# Mutating a minibinder against a LURP-one-related family protein

The target is a LURP-one-related family protein from Eubacteriales, possibly a single domain of it.

Target sequence: MTKLYIKQKVFSFGDKYNIFNEAGQPVFTVQGEVFTFGAKIHLYDATGAEIFFIQQKLFRFLPEYHIYSGNTLRAIIKKQFSFFTPKLNIQSEFGDYTFVGNLFGMDFSILLDGITVGELHKIWLSWGDSYELSINNDNDIPLFCALSIAIDHCIHNENNN

Starting binder sequence: GLSKEEIIILLIEKTTPVIAHSLKKIEELKKSGGNEQLIISYEDDIKSALDYLYDNTVYVLNN

Predicted starting complex, target first:
């Protein structure tokens, strides 16, 4: 089980996040573009190299995000219509994941073929909001960071534009 | 309600700002030697706006 802490930076221009391991070391940074109609978000590794680009698709009935590595599409995230709990389907090269939230959209279970492989939890802190990502498989850690950012935008920021 | 013409005008009004903004961003990025993936994302925004305008105009005209 790998745990990462996704912390939104206060007083930043555009959406900015730092992602830390359990030892408190920065492992990824996230930067959104400003002055855009839909979200356009870059994920960088510790060396500053861009690993993923997250794009919100415009003019969709339900929120839809695409994740690219270079020019290669790696994941498609689609919010589903749900009466009770938020539910998102993710199509990726490693399989189809489902993120299923609680009634308040603060905690998500991450399912692969119906099996829980991780969780995303909102942590309330006096200096700002952050998320704890827990995932069973370490080989896709950067992808799940990108998914978590996209889901945060999908659930908490979808009507800001 | 609104006439077919009025609905189509609203569709144009909704899509034109996205197209204009995206064209401006593409020009700026190409001038500065900008990120290719970001340029493609603005090209995709234009395509999405045009598809939305076309599909909804066809629907309005046929119903």

The structures and binding effects described here, however plausible, are computed and have not been measured.

## 1. Val18→Phe + Gln37→Asn + Asp44→Thr

This mutant underperforms the starting design by a wide margin in silico. Originally, binder Val18 rests against target Phe37 and Phe59, binder Gln37 lies on target Phe53 and Tyr68, and binder Asp44 pairs with target Gln55 and Lys57. The mutant cannot be placed reliably. Crowding by the new ring is one possible cause, but all three mutations disturb contact residues. The starting design remains the current lead.

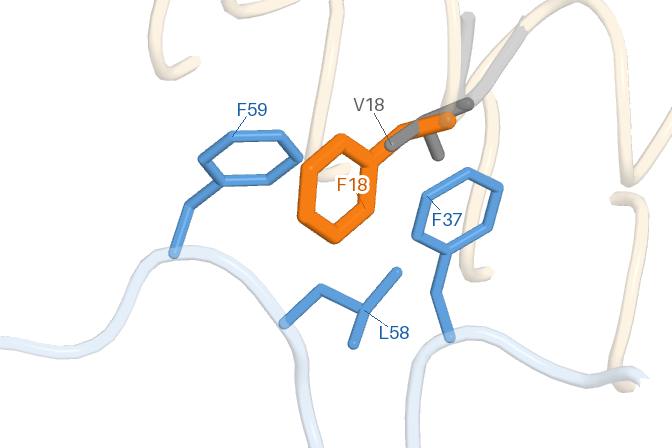
Val18→Phe overlaid on the earlier pose, with the old side chain gray, the new one orange, and target Phe37, Leu58 and Phe59 blue. Dashes in these pictures mark polar contacts in a single prediction; the discussion ignores those that don't recur across predictions.

## 2. His21→Leu + Asn35→His + Tyr42→Glu

In silico, these mutations heavily underperform the current lead. Binder Leu21 still touches target Phe37 but cannot make the histidine's hydrogen bond to the target Phe35 backbone, and binder His35 loses the asparagine's bond to target Glu50. Binder Glu42 gains a salt bridge to target Lys40 while approaching target Glu33, so repulsion may offset that gain.

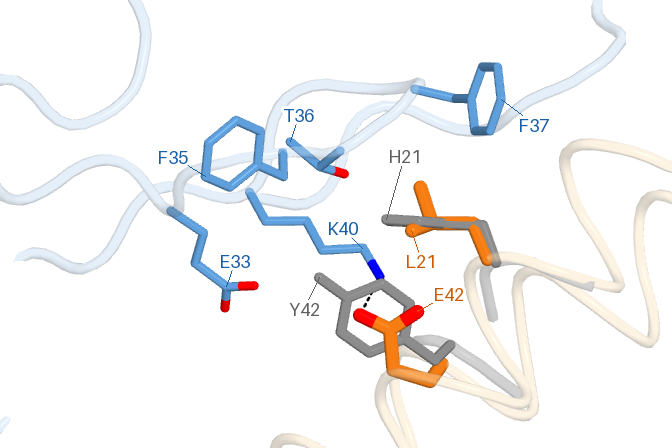
His21→Leu + Tyr42→Glu beside target Glu33, Phe35, Thr36, Phe37 and Lys40.

## 3. Val18→Ser + Ser48→Gln + Ala49→Met

The combination underperforms severely in silico, and no dependable binding geometry emerges. In the current lead, binder Val18 and Ala49 both meet target Phe59, while binder Ser48 only grazes that loop. Serine at 18 removes nonpolar surface and methionine at 49 adds bulk, so either could spoil the seat for the target's ring.

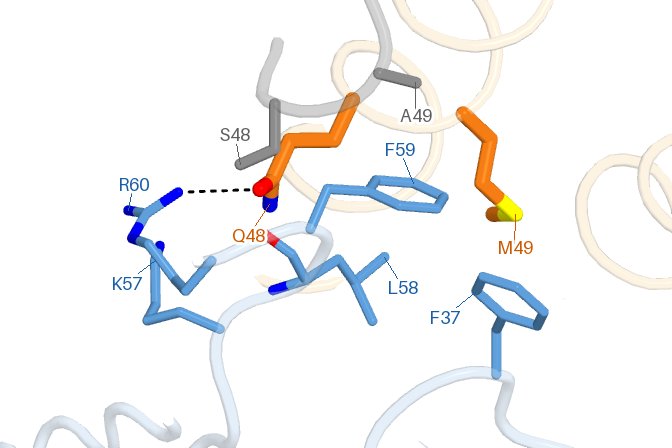
Ser48→Gln + Ala49→Met near target Phe37 and the Lys57 to Arg60 loop.

## 4. Val18→Leu + Ala49→Ile

This pair probably underperforms in silico, and the current lead stays. Binder Ile49 still touches target Phe59, but binder Leu18 keeps only target Phe37. Binder Lys14 and Thr15 also lose target Phe59, and the backbone hydrogen bond from binder Ser41 to target Gln55 disappears. The larger side chains may hold the target's ring away from the binder's first helix, despite being suitably hydrophobic.

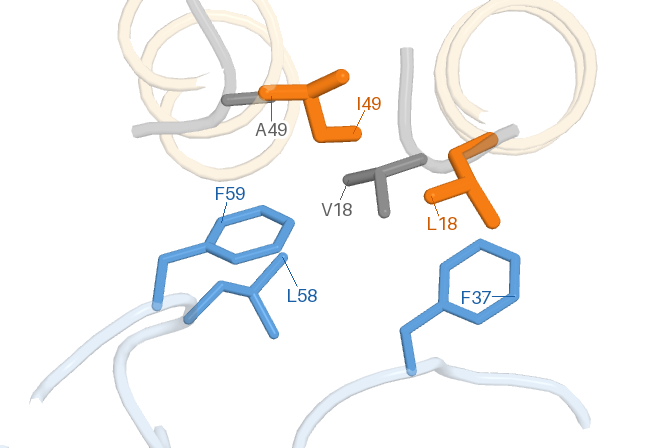
Val18→Leu + Ala49→Ile with target Phe37, Leu58 and Phe59.

## 5. Ser41→Asp + Ala49→Val

Here the mutant greatly underperforms in silico, with no trustworthy model of the complex. Binder Ser41 normally sits tight against the target's strands, touching Lys40, Phe53 and Gln55 and hydrogen-bonding to the lysine and glutamine. Burying a carboxylate there may be costly. Valine could contribute too, although the larger isoleucine at 49 still allowed docking.

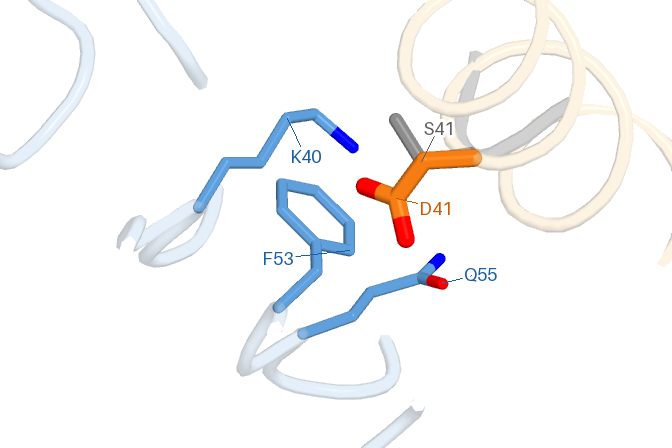
Ser41→Asp superimposed on the earlier pose, with target Lys40, Phe53 and Gln55.

## 6. Leu38→Ile + Tyr42→Asp + Asp45→Glu

Against the current lead, this mutant underperforms sharply in silico. All three original residues engage target Lys40 from the binder's second helix, Leu38 and Tyr42 by packing and Asp45 through a salt bridge. The mutant's placement is uncertain, so its contacts cannot be read. Shape and reach around the lysine may matter more than extra negative charge.

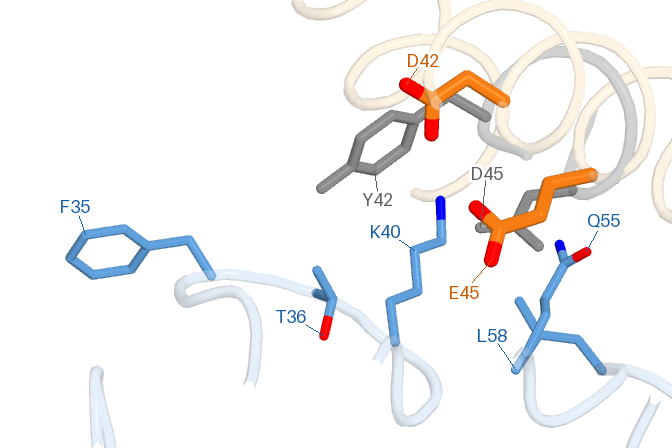
Tyr42→Asp + Asp45→Glu among target Phe35, Thr36, Lys40, Gln55 and Leu58.

## 7. Lys14→Tyr + Thr15→Val

This pair outperforms the starting design in silico and becomes the current lead. Both positions, on the binder's first helix, touch target Phe59 before and after. An aromatic ring at 14 and a methyl replacing the hydroxyl at 15 plausibly give it a more hydrophobic cradle, though their effects cannot be separated. Binder Val18 now also reaches target Leu58, and binder Asp45 bonds to target Gln55, while binder Gln37 leaves target Tyr68.

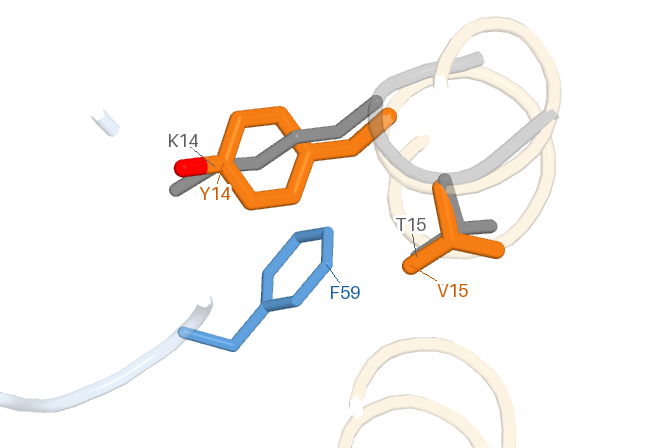
Lys14→Tyr + Thr15→Val next to target Phe59.

## 8. His21→Tyr + Ile40→Phe + Ser48→Asp

The mutant outperforms the current lead in silico, and all three mutations carry forward. Where serine only brushed the target loop, binder Asp48 forms salt bridges with target Lys57 and Arg60, and both touches target Leu58 and hydrogen-bonds to its backbone. Binder Phe40 lies against target Tyr68 and Asn71, where isoleucine scarcely reached the asparagine. Binder Tyr21 preserves the bond to the target Phe35 backbone and the contact with target Phe37. Charge complementarity and broader packing could both be helping.

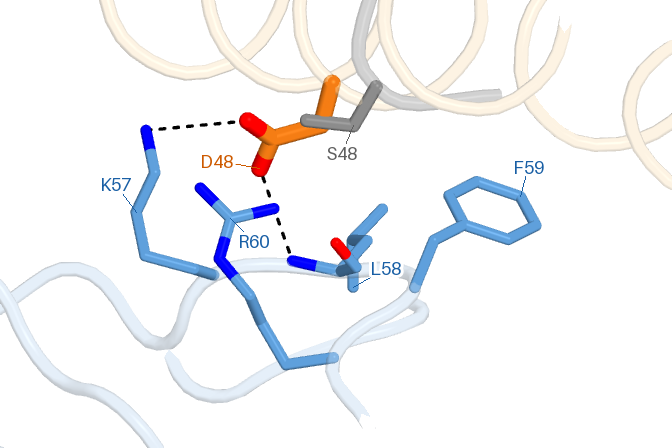
Ser48→Asp with target Lys57, Leu58, Phe59 and Arg60.

## 9. Gly33→Asp + Asp44→Asn + Thr57→Ser

Together these outperform the current lead in silico, so the mutant takes its place. Binder position 44 trades a salt bridge with target Lys57 for a hydrogen bond to target Gln55, and binder Ser41 loses its backbone bond to target Lys40. With binder Asp48 already serving target Lys57, a second acid may be redundant. Binder positions 33 and 57 make no lasting target contact in either form, but indirect effects remain possible.

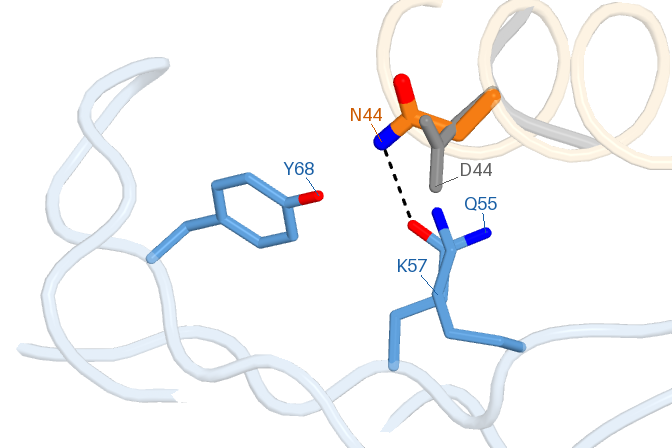
Asp44→Asn alongside target Gln55, Lys57 and Tyr68.

## 10. Gln37→Glu + Phe40→Lys

The double mutant underperforms by a long way in silico. Lysine at binder position 40 gives up the ring's packing against target Tyr68 and Asn71, and binder residue 37 moves from target Phe53 and Gly70 to Asn71. The whole binder shifts, its Tyr21 losing the bond to target Phe35. New contacts, including a salt bridge from binder Lys25 to target Glu33, apparently do not compensate.

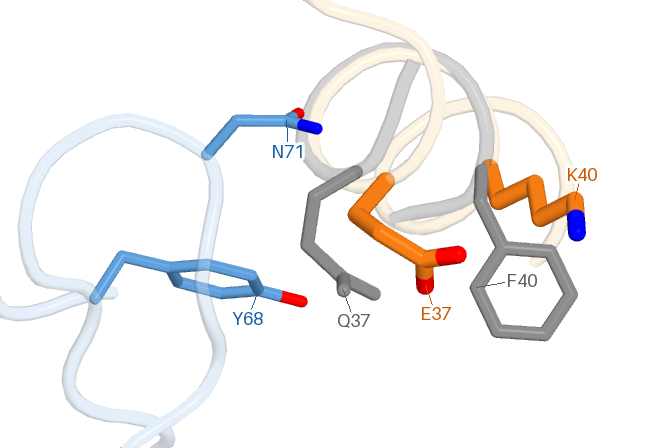
Gln37→Glu + Phe40→Lys near target Tyr68 and Asn71, with the old binder laid onto the new pose.

## 11. Tyr14→Val + Ser41→Glu + Ala49→Gln

In silico this set drastically underperforms the current lead and yields no convincing complex. Binder Tyr14 and Ala49 both flanked target Phe59, and their replacements remove an aromatic face and introduce a polar group. Binder Glu41 again puts an acid where serine fitted against the target's strands. Any of these could be responsible.

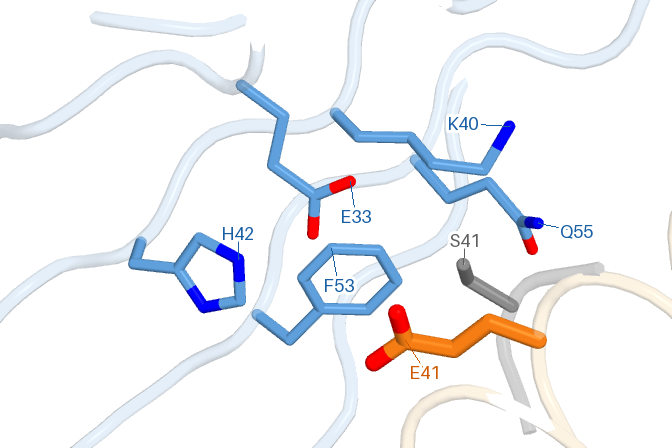
Ser41→Glu with target Glu33, Lys40, His42, Phe53 and Gln55.

## 12. Val18→Leu + Leu38→Ile + Ala49→Asp

The current lead far outperforms this mutant in silico. Binder Val18 had touched target Phe37, Leu58 and Phe59, and binder Leu38 target Glu33 and His42, but the mutant has no reliable orientation. Leucine at 18 permitted docking in an earlier background, so suspicion falls on a charge beside target Phe59 or on the altered branching at binder position 38.

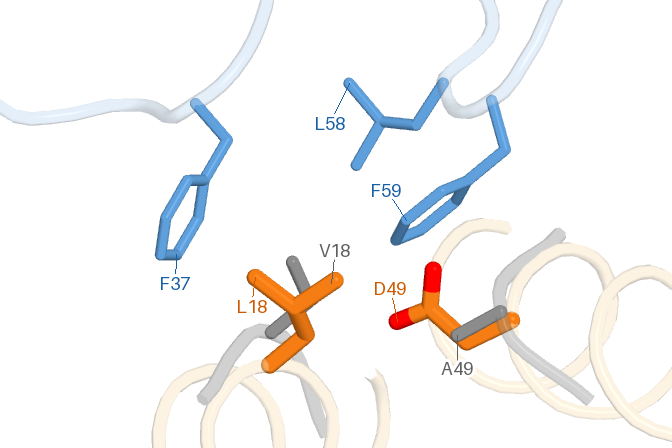
Val18→Leu + Ala49→Asp overlaid on the earlier pose, with target Phe37, Leu58 and Phe59.

## 13. Tyr21→Lys + Asn44→Asp + Asp51→Glu

This mutant underperforms in silico. Binder Lys21 keeps the tyrosine's contacts with target Phe35 and Phe37, binder residue 44 switches from target Gln55 back to Lys57, and position 51 stays off the interface. Binder Gln37 also stops packing against target Gly70. The contacts offer no clear explanation, though the result fits a preference for a ring at 21 or a neutral amide at 44.

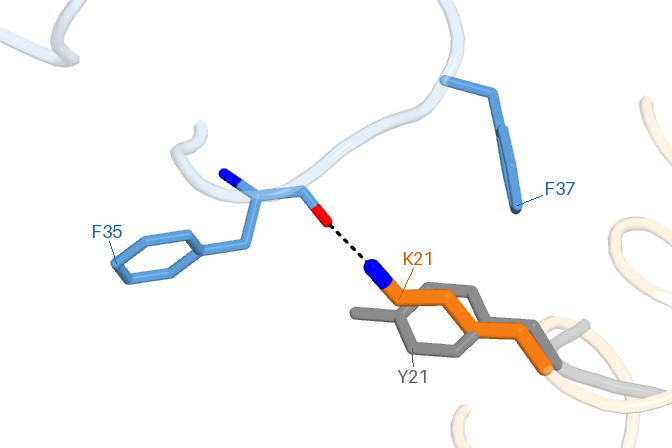
Tyr21→Lys beside target Phe35 and Phe37.

## 14. Gln37→Arg + Ser41→Asp + Asn44→His

These mutations underperform badly in silico, leaving the binding mode unresolved. The original residues line one face of the binder's second helix: Gln37 bonds to the target Gly70 backbone, Ser41 to target Lys40, and Asn44 to target Gln55. Larger replacements may disrupt that whole row. An acid at 41 again accompanies a loss of reliable docking, though never as the only mutation.

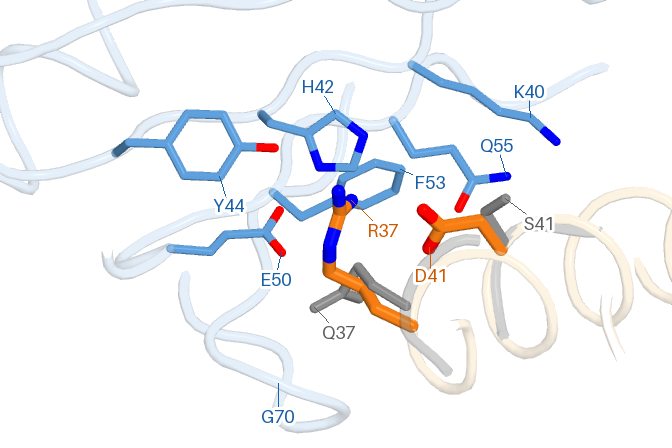
Gln37→Arg + Ser41→Asp placed on the earlier pose, with target residues including Lys40, Glu50, Phe53, Gln55 and Gly70.

## 15. Val15→Trp + Asp45→Leu + Asp48→Ile

The mutant strongly underperforms the current lead in silico and cannot be positioned with confidence. Replacing binder Asp45 and Asp48 removes the salt bridges to target Lys40, Lys57 and Arg60, plausibly leaving those charges without partners. Tryptophan at binder position 15 may also be too large for the valine's place beside target Phe59.

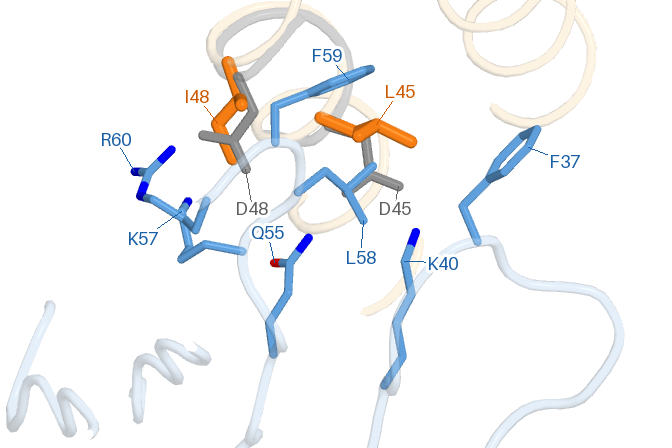
Asp45→Leu + Asp48→Ile superimposed on the earlier pose, with target residues including Lys40, Gln55, Lys57 and Arg60.

## 16. Tyr14→Lys + Tyr21→His + Asp48→Ser

Restoring these three starting residues gives a mutant that underperforms in silico. Binder Lys14 and His21 keep the same target partners as the tyrosines. Binder Ser48, however, offers just a hydrogen bond to target Lys57, in place of the aspartate's salt bridges and its hold on target Leu58. That suggests the aspartate matters, without excluding a contribution from either ring.

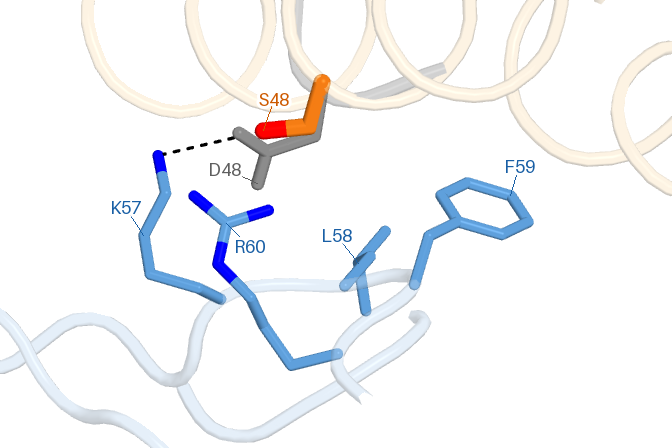
Asp48→Ser at the target loop of Lys57, Leu58, Phe59 and Arg60.

## 17. Ser41→Phe + Tyr42→Ile

In silico, the pair underperforms the current lead. Binder Phe41 finds room against target Phe53, Gln55 and Tyr68, so bulk at this position need not prevent docking. But the serine's hydrogen bond to target Lys40 is gone, and binder Ile42 hardly reaches the lysine on which tyrosine rested. Binder Gln37 also loses packing against target Phe53 and Gly70. These losses seem to outweigh the new aromatic contacts.

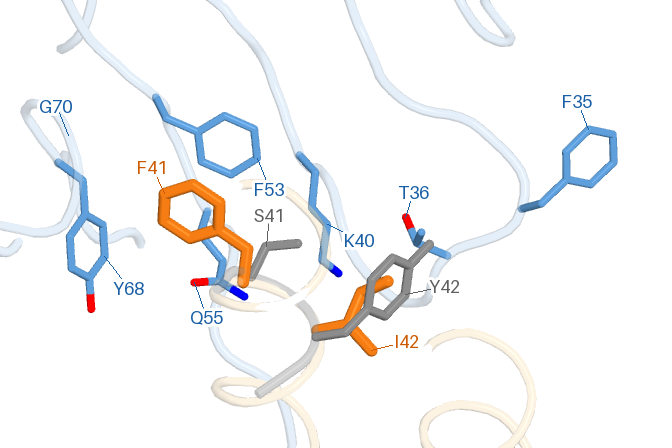
Ser41→Phe + Tyr42→Ile with target residues including Thr36, Lys40, Phe53, Gln55 and Tyr68.

## 18. Pro17→Tyr + Asp45→Gln

This mutant underperforms by a large margin in silico. Binder Tyr17 settles against target Phe37, which proline only skimmed, while binder Gln45 reduces the salt bridge with target Lys40 to a hydrogen bond. Binder Asp48 also loses its hold on target Leu58. The missing charge is a likely cause, although replacing a proline could also reshape the first helix.

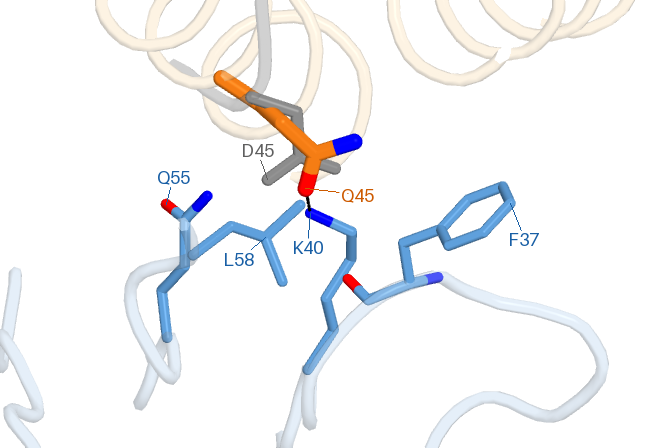
Asp45→Gln with target Phe37, Lys40, Gln55 and Leu58.

## What this target wants from a binder

The best design is mutant 9, which far outperforms the start in silico and has a confidently predicted interface. It carries Lys14→Tyr + Thr15→Val + His21→Tyr + Gly33→Asp + Ile40→Phe + Asp44→Asn + Ser48→Asp + Thr57→Ser.

Final binder sequence: GLSKEEIIILLIEYVTPVIAYSLKKIEELKKSDGNEQLIFSYENDIKDALDYLYDNSVYVLNN

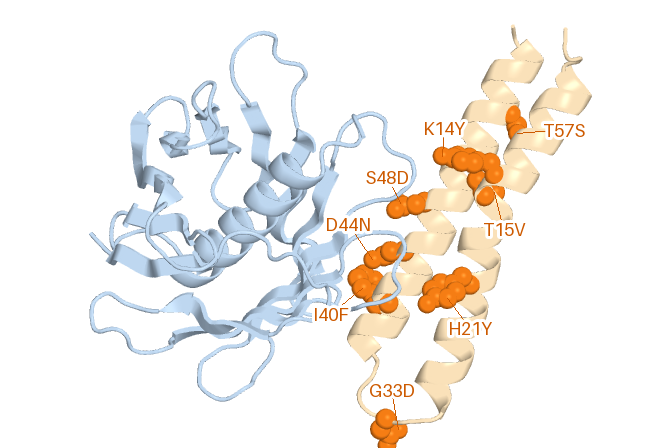
The final complex, with the target pale blue, the binder pale orange and side chains that differ from the start as orange spheres.

The predictions favor a hydrophobic cradle for target Phe59, built from binder Tyr14, Val15, Val18, Ala49 and Tyr52, with compact side chains at 18 and 49. They also favor aromatic residues on the flanks: binder Tyr21, which meets target Phe37 and bonds to the target Phe35 backbone, and binder Phe40 against target Tyr68 and Asn71.

Along the binder's second helix, the preferred acids are Asp45, facing target Lys40, and Asp48, facing target Lys57 and Arg60. Neutral hydrogen-bonding residues are favored at binder Gln37, Ser41 and Asn44, with Leu38 and Tyr42 supplying packing near target Lys40.

The predictions argue against acids at binder positions 41 and 42, bulkier or polar residues at 18 and 49, and losing the ring at 40 or the charges at 45 and 48. Because every mutant combines mutations, each of these single-position preferences remains an inference.